The starting design is a 93-residue helical minibinder that lies against a helix, a strand and nearby loops of its target, an Asp23/Gls24 family envelope stress response protein from the Terrabacteria group. Every structure and binding outcome here is computed, and nothing has been measured.

Target sequence: MPIYKSTEYGNIQISLDAIASLAGGTITECYGVVGMASQKLLKDGLAELLKLENYSRGIVVRQNDEGLVLDLYIIALQGIKLSEVIYEAQKRVKYVLEKTLEVKCQAINVCVQGVRLSK

Starting design: SEAMRRDLEEMRDGILAAKTPVENDTLVINYTSAAAVYVQAVLTDEFIEFVISLADQMIDSGKLAPESLARMKKFRAGLVKLLRRVRREARNN

The two are predicted to dock like this:
């Protein structure tokens, strides 16, 4: 469901796809983020055993009464401190979305699905 | 490796310091996803036991919100199954 805003000149409609696009563009520019996890139809054997959430599109945007909740599924650079990658990605995405679109983000959940050496 | 251990310990500390259920849930998601990646990279009984010990500390703290507690318990159960498999394969090889 899109987000609607009223102005003195009319209404503004912000689609969830636009929010996902901006979040994706933002997080892929973060240091230590190699890319978004691709949509995956098959479960990773280790992820299933550990009862981790399966990713579907790499970006999930949800809306509740308190604001937006984003789930971002990424591939991180191998050999980097994952907590730092996650934290900086959360801060950057939250800032960009709230500043650019004037929306409220309740949570930015960054889930690392794997690591890669480069790109 | 030792860097991965310290990273996970910092994440545990953040979870234990979380002030709201929403913050708690986000930090637990961060921990379990990062820990899974690290466990995949260092697939030894010693490292898996270490990650389980951190999960136990967080579970036993009483500080996890209900959804976070359930997620951590499921993650821990998966680690226990993985530990058994790693030990069985070590004996067979």
């Amino acid at each position: 469901m899109p987000i609607y805003k009223s102005t003195e000149y009319g209404n503004i409609q912000i689609s969830l796809d636009a929010i996902a696009s901006l979040a994706g563009g933002t997080i892929t520019e973060c240091y230590g983020v190699v890319g978004m996890a691709s949509q995956k139809l098959l479960k990773d054997g280790l992820a299933e055993l550990l009862k981790l959430e399966n990713y579907s599109r790499g970006i999930v945007v949800r809306q509740n009464d308190e604001g937006l909740v984003l789930d971002l599924y990424i591939i991180a650079l191998q050999g980097i401190k994952l907590s730092e990658v996650i934290y900086e990605a959360q801060k950057r995405v939250k800032y960009v979305l709230e500043k650019t679109l004037e929306v409220k983000c309740q949570a930015i959940n960054v889930c690392v699905q794997g690591v890669r050496l480069s790109k | 490796s030792e860097a991965m251990r310290r990273d996970l310990e910092e994440m545990r500390d953040g979870i234990l310091a979380a002030k709201t259920p929403v913050e708690n849930d986000t930090l637990v998601i961060n921990y379990t996803s990062a820990a899974a990646v690290y466990v995949q990279a260092v697939l030894t009984d010693e490292f898996i036991e270490f990650v389980i010990s951190l999960a136990d500390q967080m579970i036993d703290s009483g500080k996890l919100a209900p959804e976070s507690l359930a997620r951590m318990k499921k993650f821990r159960a998966g680690l226990v199954k993985l530990l058994r498999r790693v030990r069985r394969e070590a004996r067979n090889n």

On binder helix 1, Asp7 hydrogen bonds to the backbone of target Leu82 and Ser83, Glu10 forms a salt bridge with target Lys81, and Met11 rests against target Ser83. Binder helix 2 follows the target strand from Gln106 to Val115 and also meets target Leu82, Ile86 and Gln90. Binder helix 4 leans on a separate stretch of the target, from Leu46 to Glu53. Each mutant carries swaps in the binder and is compared with the working design, the best one so far.

## Mutant 1: M11S/Q40I

M11S/Q40I is predicted to weaken binding sharply. Binder Met11 had rested on target Ser83, and binder Gln40 on target Leu46, but the mutant cannot be placed reliably on the target. Serine removes nonpolar bulk while isoleucine replaces an amide with a branched hydrocarbon, and the pair does not show which matters more.

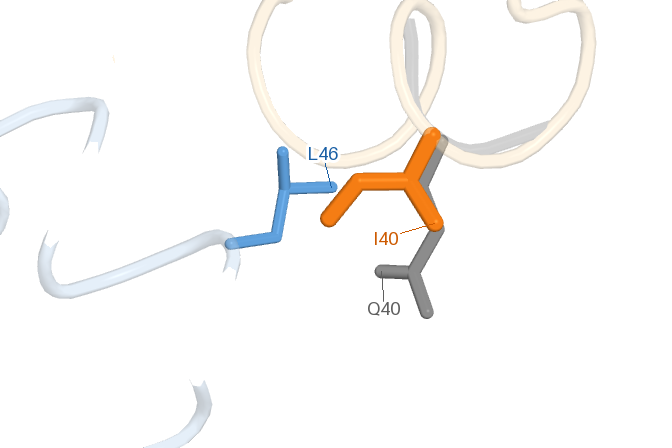
Q40I near target Leu46, overlaid on the earlier pose, with the old side chain gray, the new one orange and target residues blue. The close-ups each come from a single predicted structure, whose polar contacts are dashed; a bond that most other predictions lack is treated as absent in the text.

## Mutant 2: G14R/L82A

G14R/L82A is predicted to be advantageous and becomes the working design. On helix 1, Gly14 had no steady contact, whereas Arg14 just reaches target Tyr87. On helix 4, binder Leu82 had sat against target Leu46 and Leu49; alanine only grazes Leu46 and Leu50, and binder Leu43 now settles against target Leu46. Either swap could supply the gain.

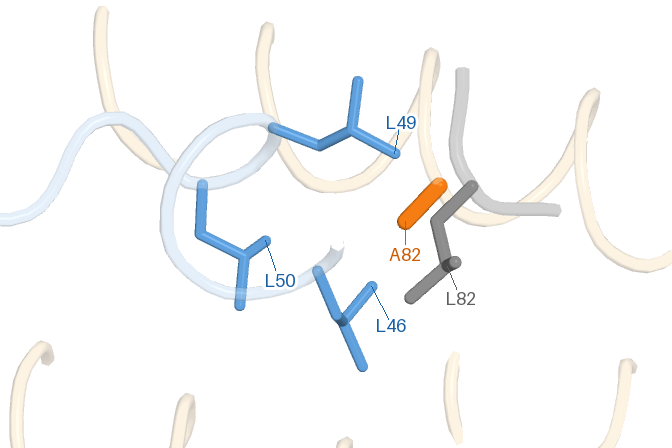
L82A in the binder, beside target Leu46, Leu49 and Leu50.

## Mutant 3: V22T

V22T is predicted to be tolerated, with no clear change, and is not carried forward. Threonine, similar in shape to valine, keeps this helix 2 position against target Gln106 and adds a hydrogen bond to it. Binder Ala36, Gln40 and Lys74 lose their contacts, which may offset any benefit.

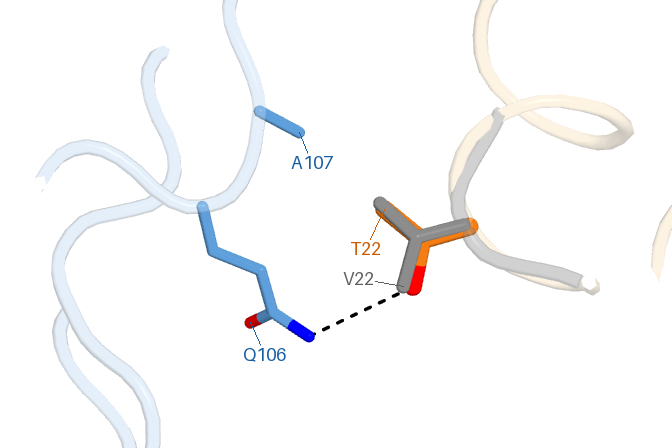
V22T beside target Gln106 and Ala107.

## Mutant 4: V22A

At the same position, V22A is predicted to weaken binding. Alanine hardly reaches target Gln106, and binder Ser33 stops packing against target Val112. A close approach of like charges, binder Lys81 and target Lys51, also disappears. Taken with the threonine result, this suggests that position 22 needs about the bulk of valine.

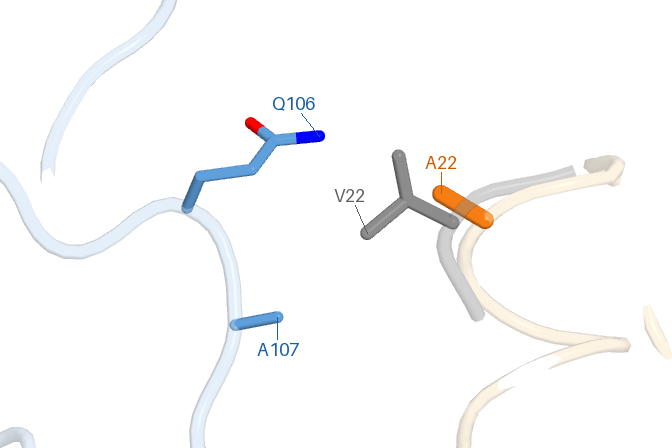
V22A with target Gln106 and Ala107.

## Mutant 5: A34K/K74I

A34K/K74I is predicted to be severely damaging. Binder Ala34 had fitted against target Leu82, and binder Lys74 against target Lys51; now no dependable complex emerges. A long, charged lysine plausibly fits poorly where helix 2 meets a leucine, although the helix 4 swap may contribute.

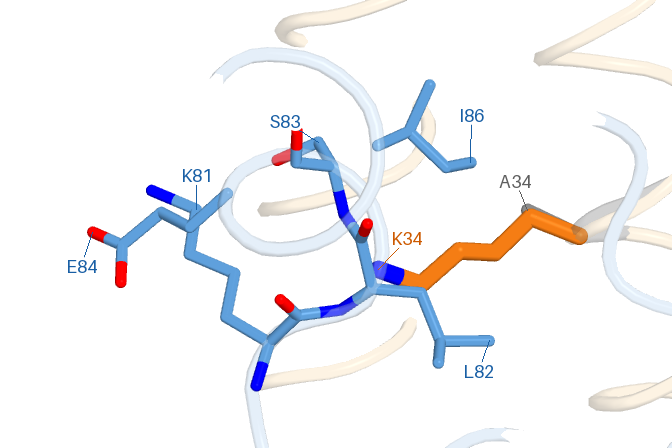
A34K overlaid on the earlier pose, among target Lys81, Leu82, Ser83, Glu84 and Ile86.

## Mutant 6: M11T

M11T alone is predicted to weaken binding greatly. Methionine had lain across target Ser83, and with threonine the binder's placement becomes uncertain. Both short hydroxyl side chains tried here accompany a large loss, so methionine's length and nonpolar surface probably matter.

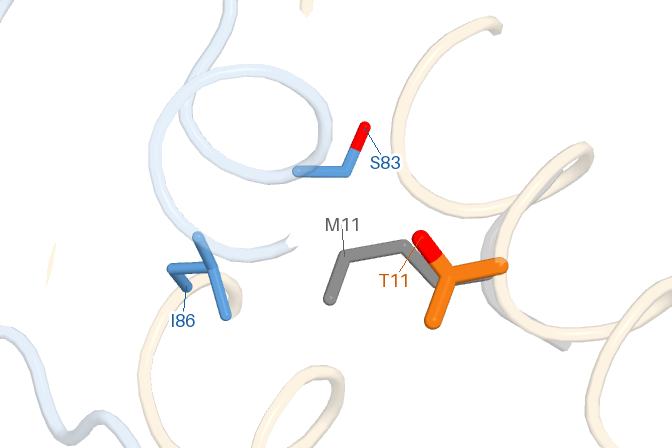
M11T near target Ser83 and Ile86.

## Mutant 7: L79Y

L79Y is predicted to strengthen binding and joins the working design. Leu79, on binder helix 4, had touched target Leu50, but tyrosine finds no lasting partner. Binder Ala36 also lets go of target Leu52, as do binder Gln40 and Leu43 of target Leu46. These losses do not explain the gain.

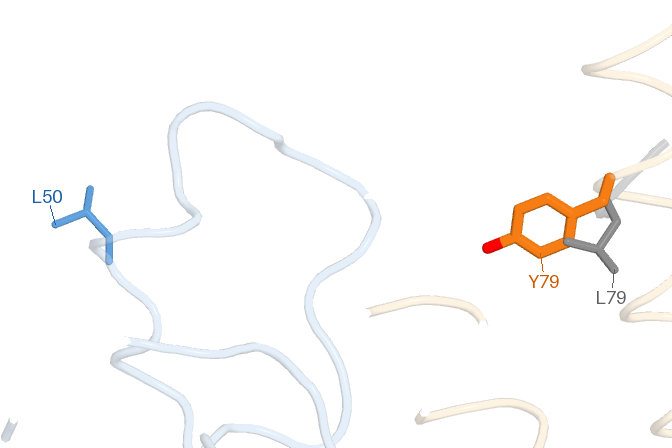
L79Y with target Leu50.

## Mutant 8: S33I

The swap S33I is predicted to be highly damaging. Binder Ser33 had nestled against target Cys111 and Val112, hydrogen bonding to the Val112 backbone. The mutant has no convincing bound arrangement. Isoleucine cannot make a side-chain hydrogen bond and probably crowds the gap between helix 2 and the strand.

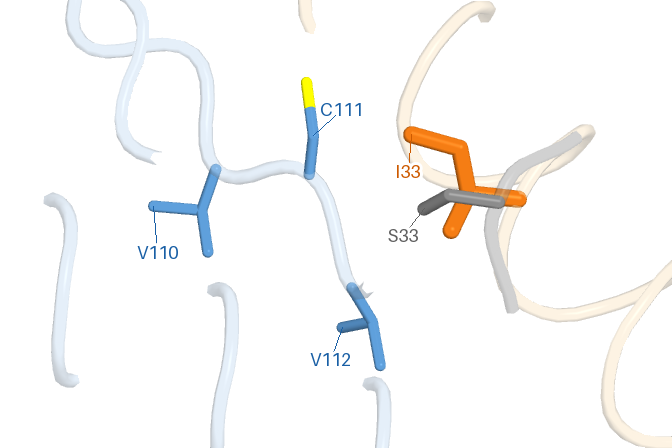
S33I beside target Val110, Cys111 and Val112.

## Mutant 9: Y38F

Y38F is predicted to weaken binding by a wide margin. The ring, on helix 2, still lies against target Leu82, but the hydrogen bond to that residue's backbone goes with the hydroxyl. Target Leu82 also loses binder Val37 as a neighbour and gains Met11. The hydroxyl seems to help hold the helix in position.

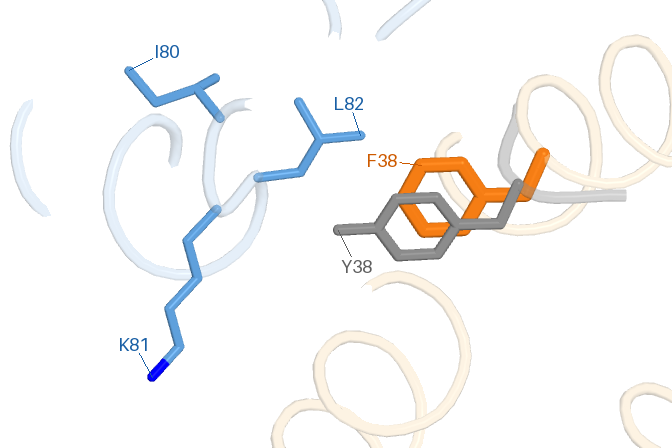
Y38F next to target Ile80, Lys81 and Leu82.

## Mutant 10: E10L/N30I

Together, E10L/N30I is predicted to be very damaging. Binder Leu10 only brushes target Lys81, where glutamate had made a salt bridge. Binder Ile30 stays against target Ile86 but lacks asparagine's hydrogen bond to target Gln90. New packing between binder Met11 and target Leu82 apparently cannot compensate, and the two polar losses cannot be weighed separately.

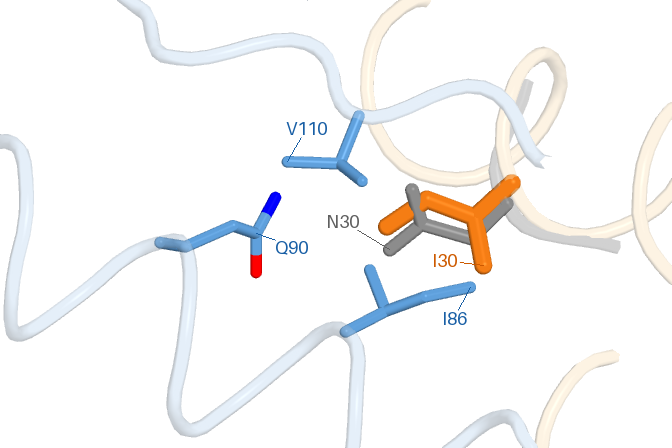
N30I among target Ile86, Gln90 and Val110.

## Mutant 11: E10D/Y38V

E10D/Y38V is predicted to weaken binding severely, leaving no trustworthy pose. Aspartate keeps the charge that paired with target Lys81 but has less reach. Valine lacks both the ring and the hydroxyl that engaged target Leu82. Given Y38F, the valine could be enough to explain the loss, so the effect of aspartate remains open.

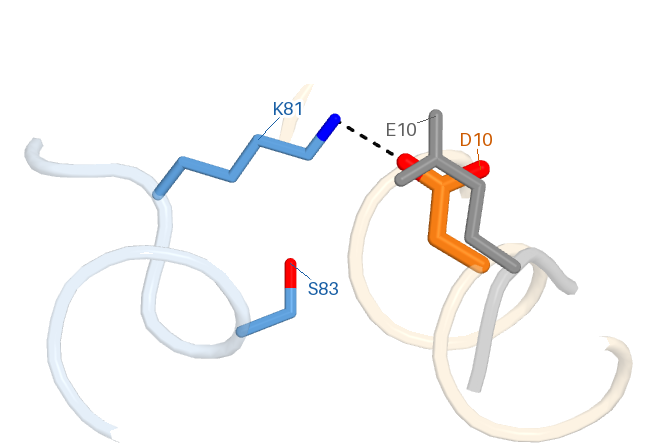
E10D near target Lys81 and Ser83.

## Mutant 12: D7I

D7I is predicted to be strongly damaging. Binder Asp7 had rested against target Lys81 while hydrogen bonding to the backbone of target Leu82 and Ser83 and to the Ser83 side chain. With isoleucine, the binder finds no well-defined position. A carboxylate suits the exposed backbone amides at the start of a helix, and losing that cap is the likely cause.

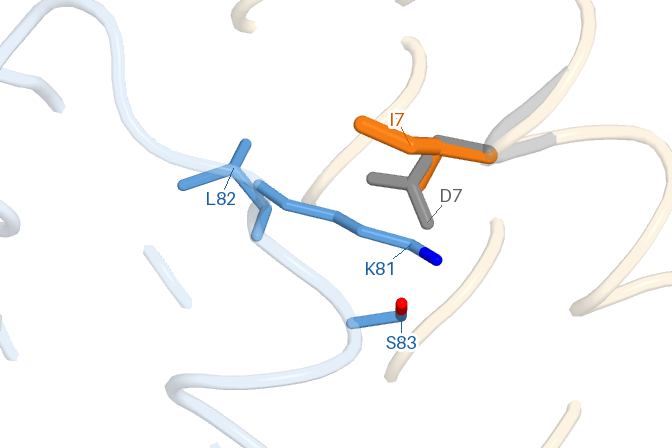
D7I overlaid on the earlier pose, with target Lys81, Leu82 and Ser83.

## Mutant 13: R14L

R14L is predicted to weaken binding, so arginine stays. Its light touch on target Tyr87 disappears, and leucine makes no steady contact in return. Arginine's reach or its charge near the aromatic ring may help, though so faint a contact is thin evidence.

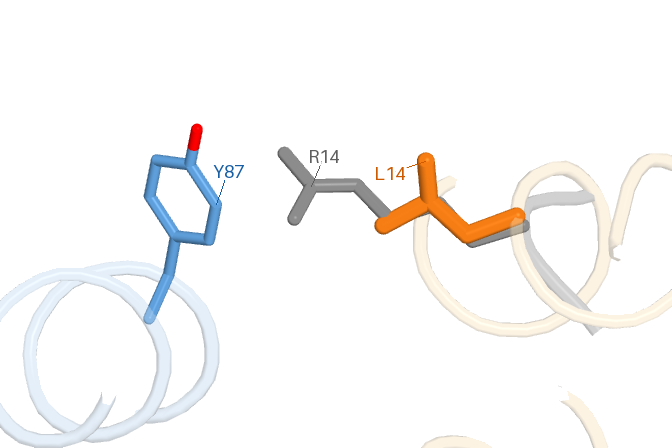
R14L with target Tyr87.

## Mutant 14: A41Q

A41Q is predicted to be advantageous and is carried forward. Alanine, late in helix 2, had no steady partner, while glutamine skims target Gln78 and Val115. Binder Val37 also gains packing against target Gly114. The longer polar side chain may extend the edge of the interface and help seat the helix.

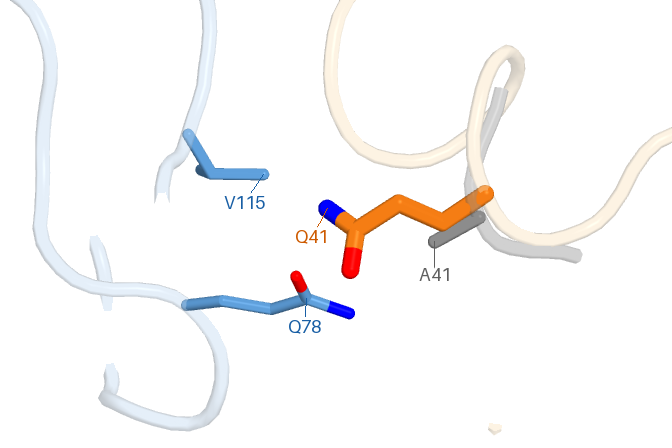
A41Q near target Gln78 and Val115.

## Mutant 15: T26S/I29Y

T26S/I29Y is predicted to weaken binding drastically. Binder Thr26 had hydrogen bonded to target Asn109, whereas serine merely grazes target Gln90. Binder Tyr29 meets Asn109 as isoleucine did, but the pose shifts, and binder Val22, Ser33 and Val37 lose packing against target Gln106, Val112 and Val115, respectively. The lost bond, the larger ring or both may unseat helix 2.

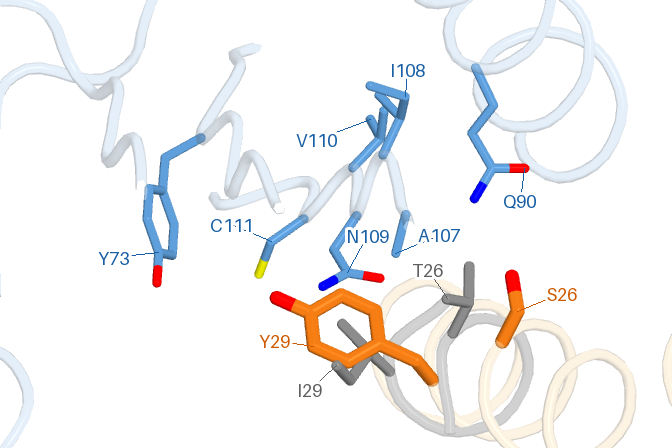
T26S/I29Y with target Tyr73, Gln90 and Ala107 through Cys111.

## Mutant 16: D7E

D7E is predicted to be damaging, though less so than D7I. Glutamate keeps aspartate's hydrogen bonds to target Leu82 and Ser83 and adds packing against Ser83, but binder Val37 parts from target Gly114. The carboxylate appears to preserve the cap, while the extra methylene may nudge the binder out of its closest fit.

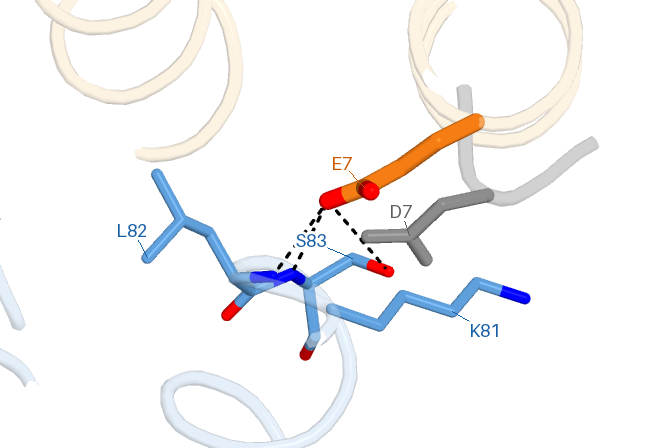
D7E beside target Lys81, Leu82 and Ser83.

## Mutant 17: T26F

T26F is predicted to weaken binding greatly. The hydrogen bond to target Asn109 gives way to ring packing against target Gln90, and binder Ser33 no longer presses on target Val112. Both mutants that replace Thr26 lose the Asn109 bond, suggesting that this site wants a hydroxyl held as threonine holds it.

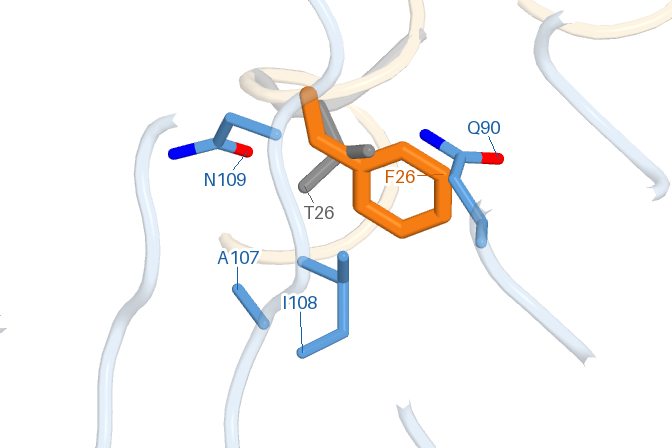
T26F among target Gln90, Ala107, Ile108 and Asn109.

## Mutant 18: D25N

D25N is predicted to strengthen binding and enters the working design. Neither aspartate nor asparagine at this helix 2 position touches the target steadily, so the contacts offer no explanation. Removing a negative charge may help indirectly.

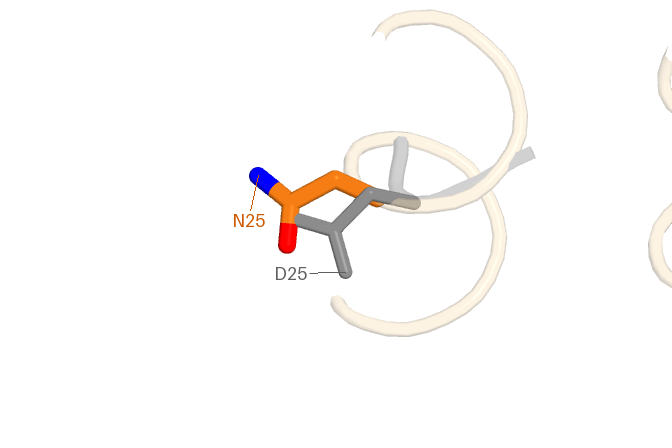
D25N on the binder, with no target residue close enough to be drawn.

## The resulting design

The best design overall is mutant 18, which carries G14R/D25N/A41Q/L79Y/L82A and is predicted to bind far better than the starting design.

Final design: SEAMRRDLEEMRDRILAAKTPVENNTLVINYTSAAAVYVQQVLTDEFIEFVISLADQMIDSGKLAPESLARMKKFRAGYVKALRRVRREARNN

Its interface is modelled with confidence and rests on helices 1 and 2. Binder Arg14 and Leu27 now lie against target Tyr87, binder Asn30 also hydrogen bonds to the backbone of target Val110, and binder Val37 covers target Leu82 and Val112 through Val115. Helix 4 no longer makes steady contact.

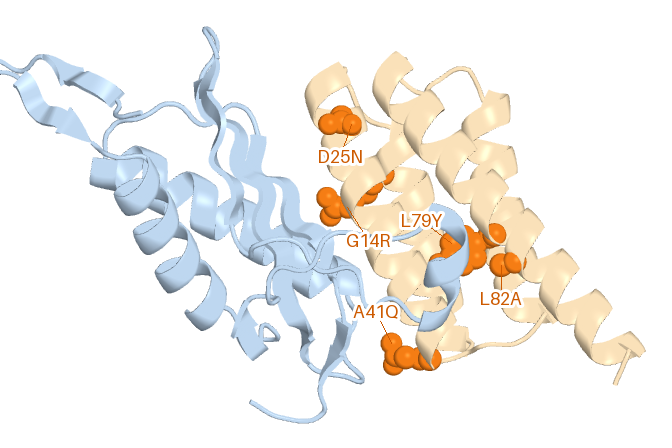
The whole final complex, with the target pale blue, the binder pale orange and the side chains that differ from the start as orange spheres.

## What this target wants

The predictions favor a binder that satisfies the exposed backbone around target Leu82 and Ser83. On the binder, that means aspartate at position 7, in preference to glutamate or isoleucine, and tyrosine with its hydroxyl at 38. They also favor the long side chains of Met11 and Arg14. Binder Glu10 pairs with target Lys81, although it is never changed alone.

Along the target strand, the favored binder has valine or threonine at 22, threonine at 26 for target Asn109, and a small serine at 33 for the target Val112 backbone. Binder Ile29, Asn30, Ala34 and Val37 complete this face, with less direct evidence: the first three change only in pairs, and Val37 is untested. At the margins, the predictions favor glutamine at 41, asparagine at 25 and tyrosine at 79, while packing against the target stretch from Leu46 to Glu53 appears dispensable.

Above all, the predictions argue against trading a well-placed hydrogen bond for hydrophobic bulk, and against shortening side chains that already fit the main interface.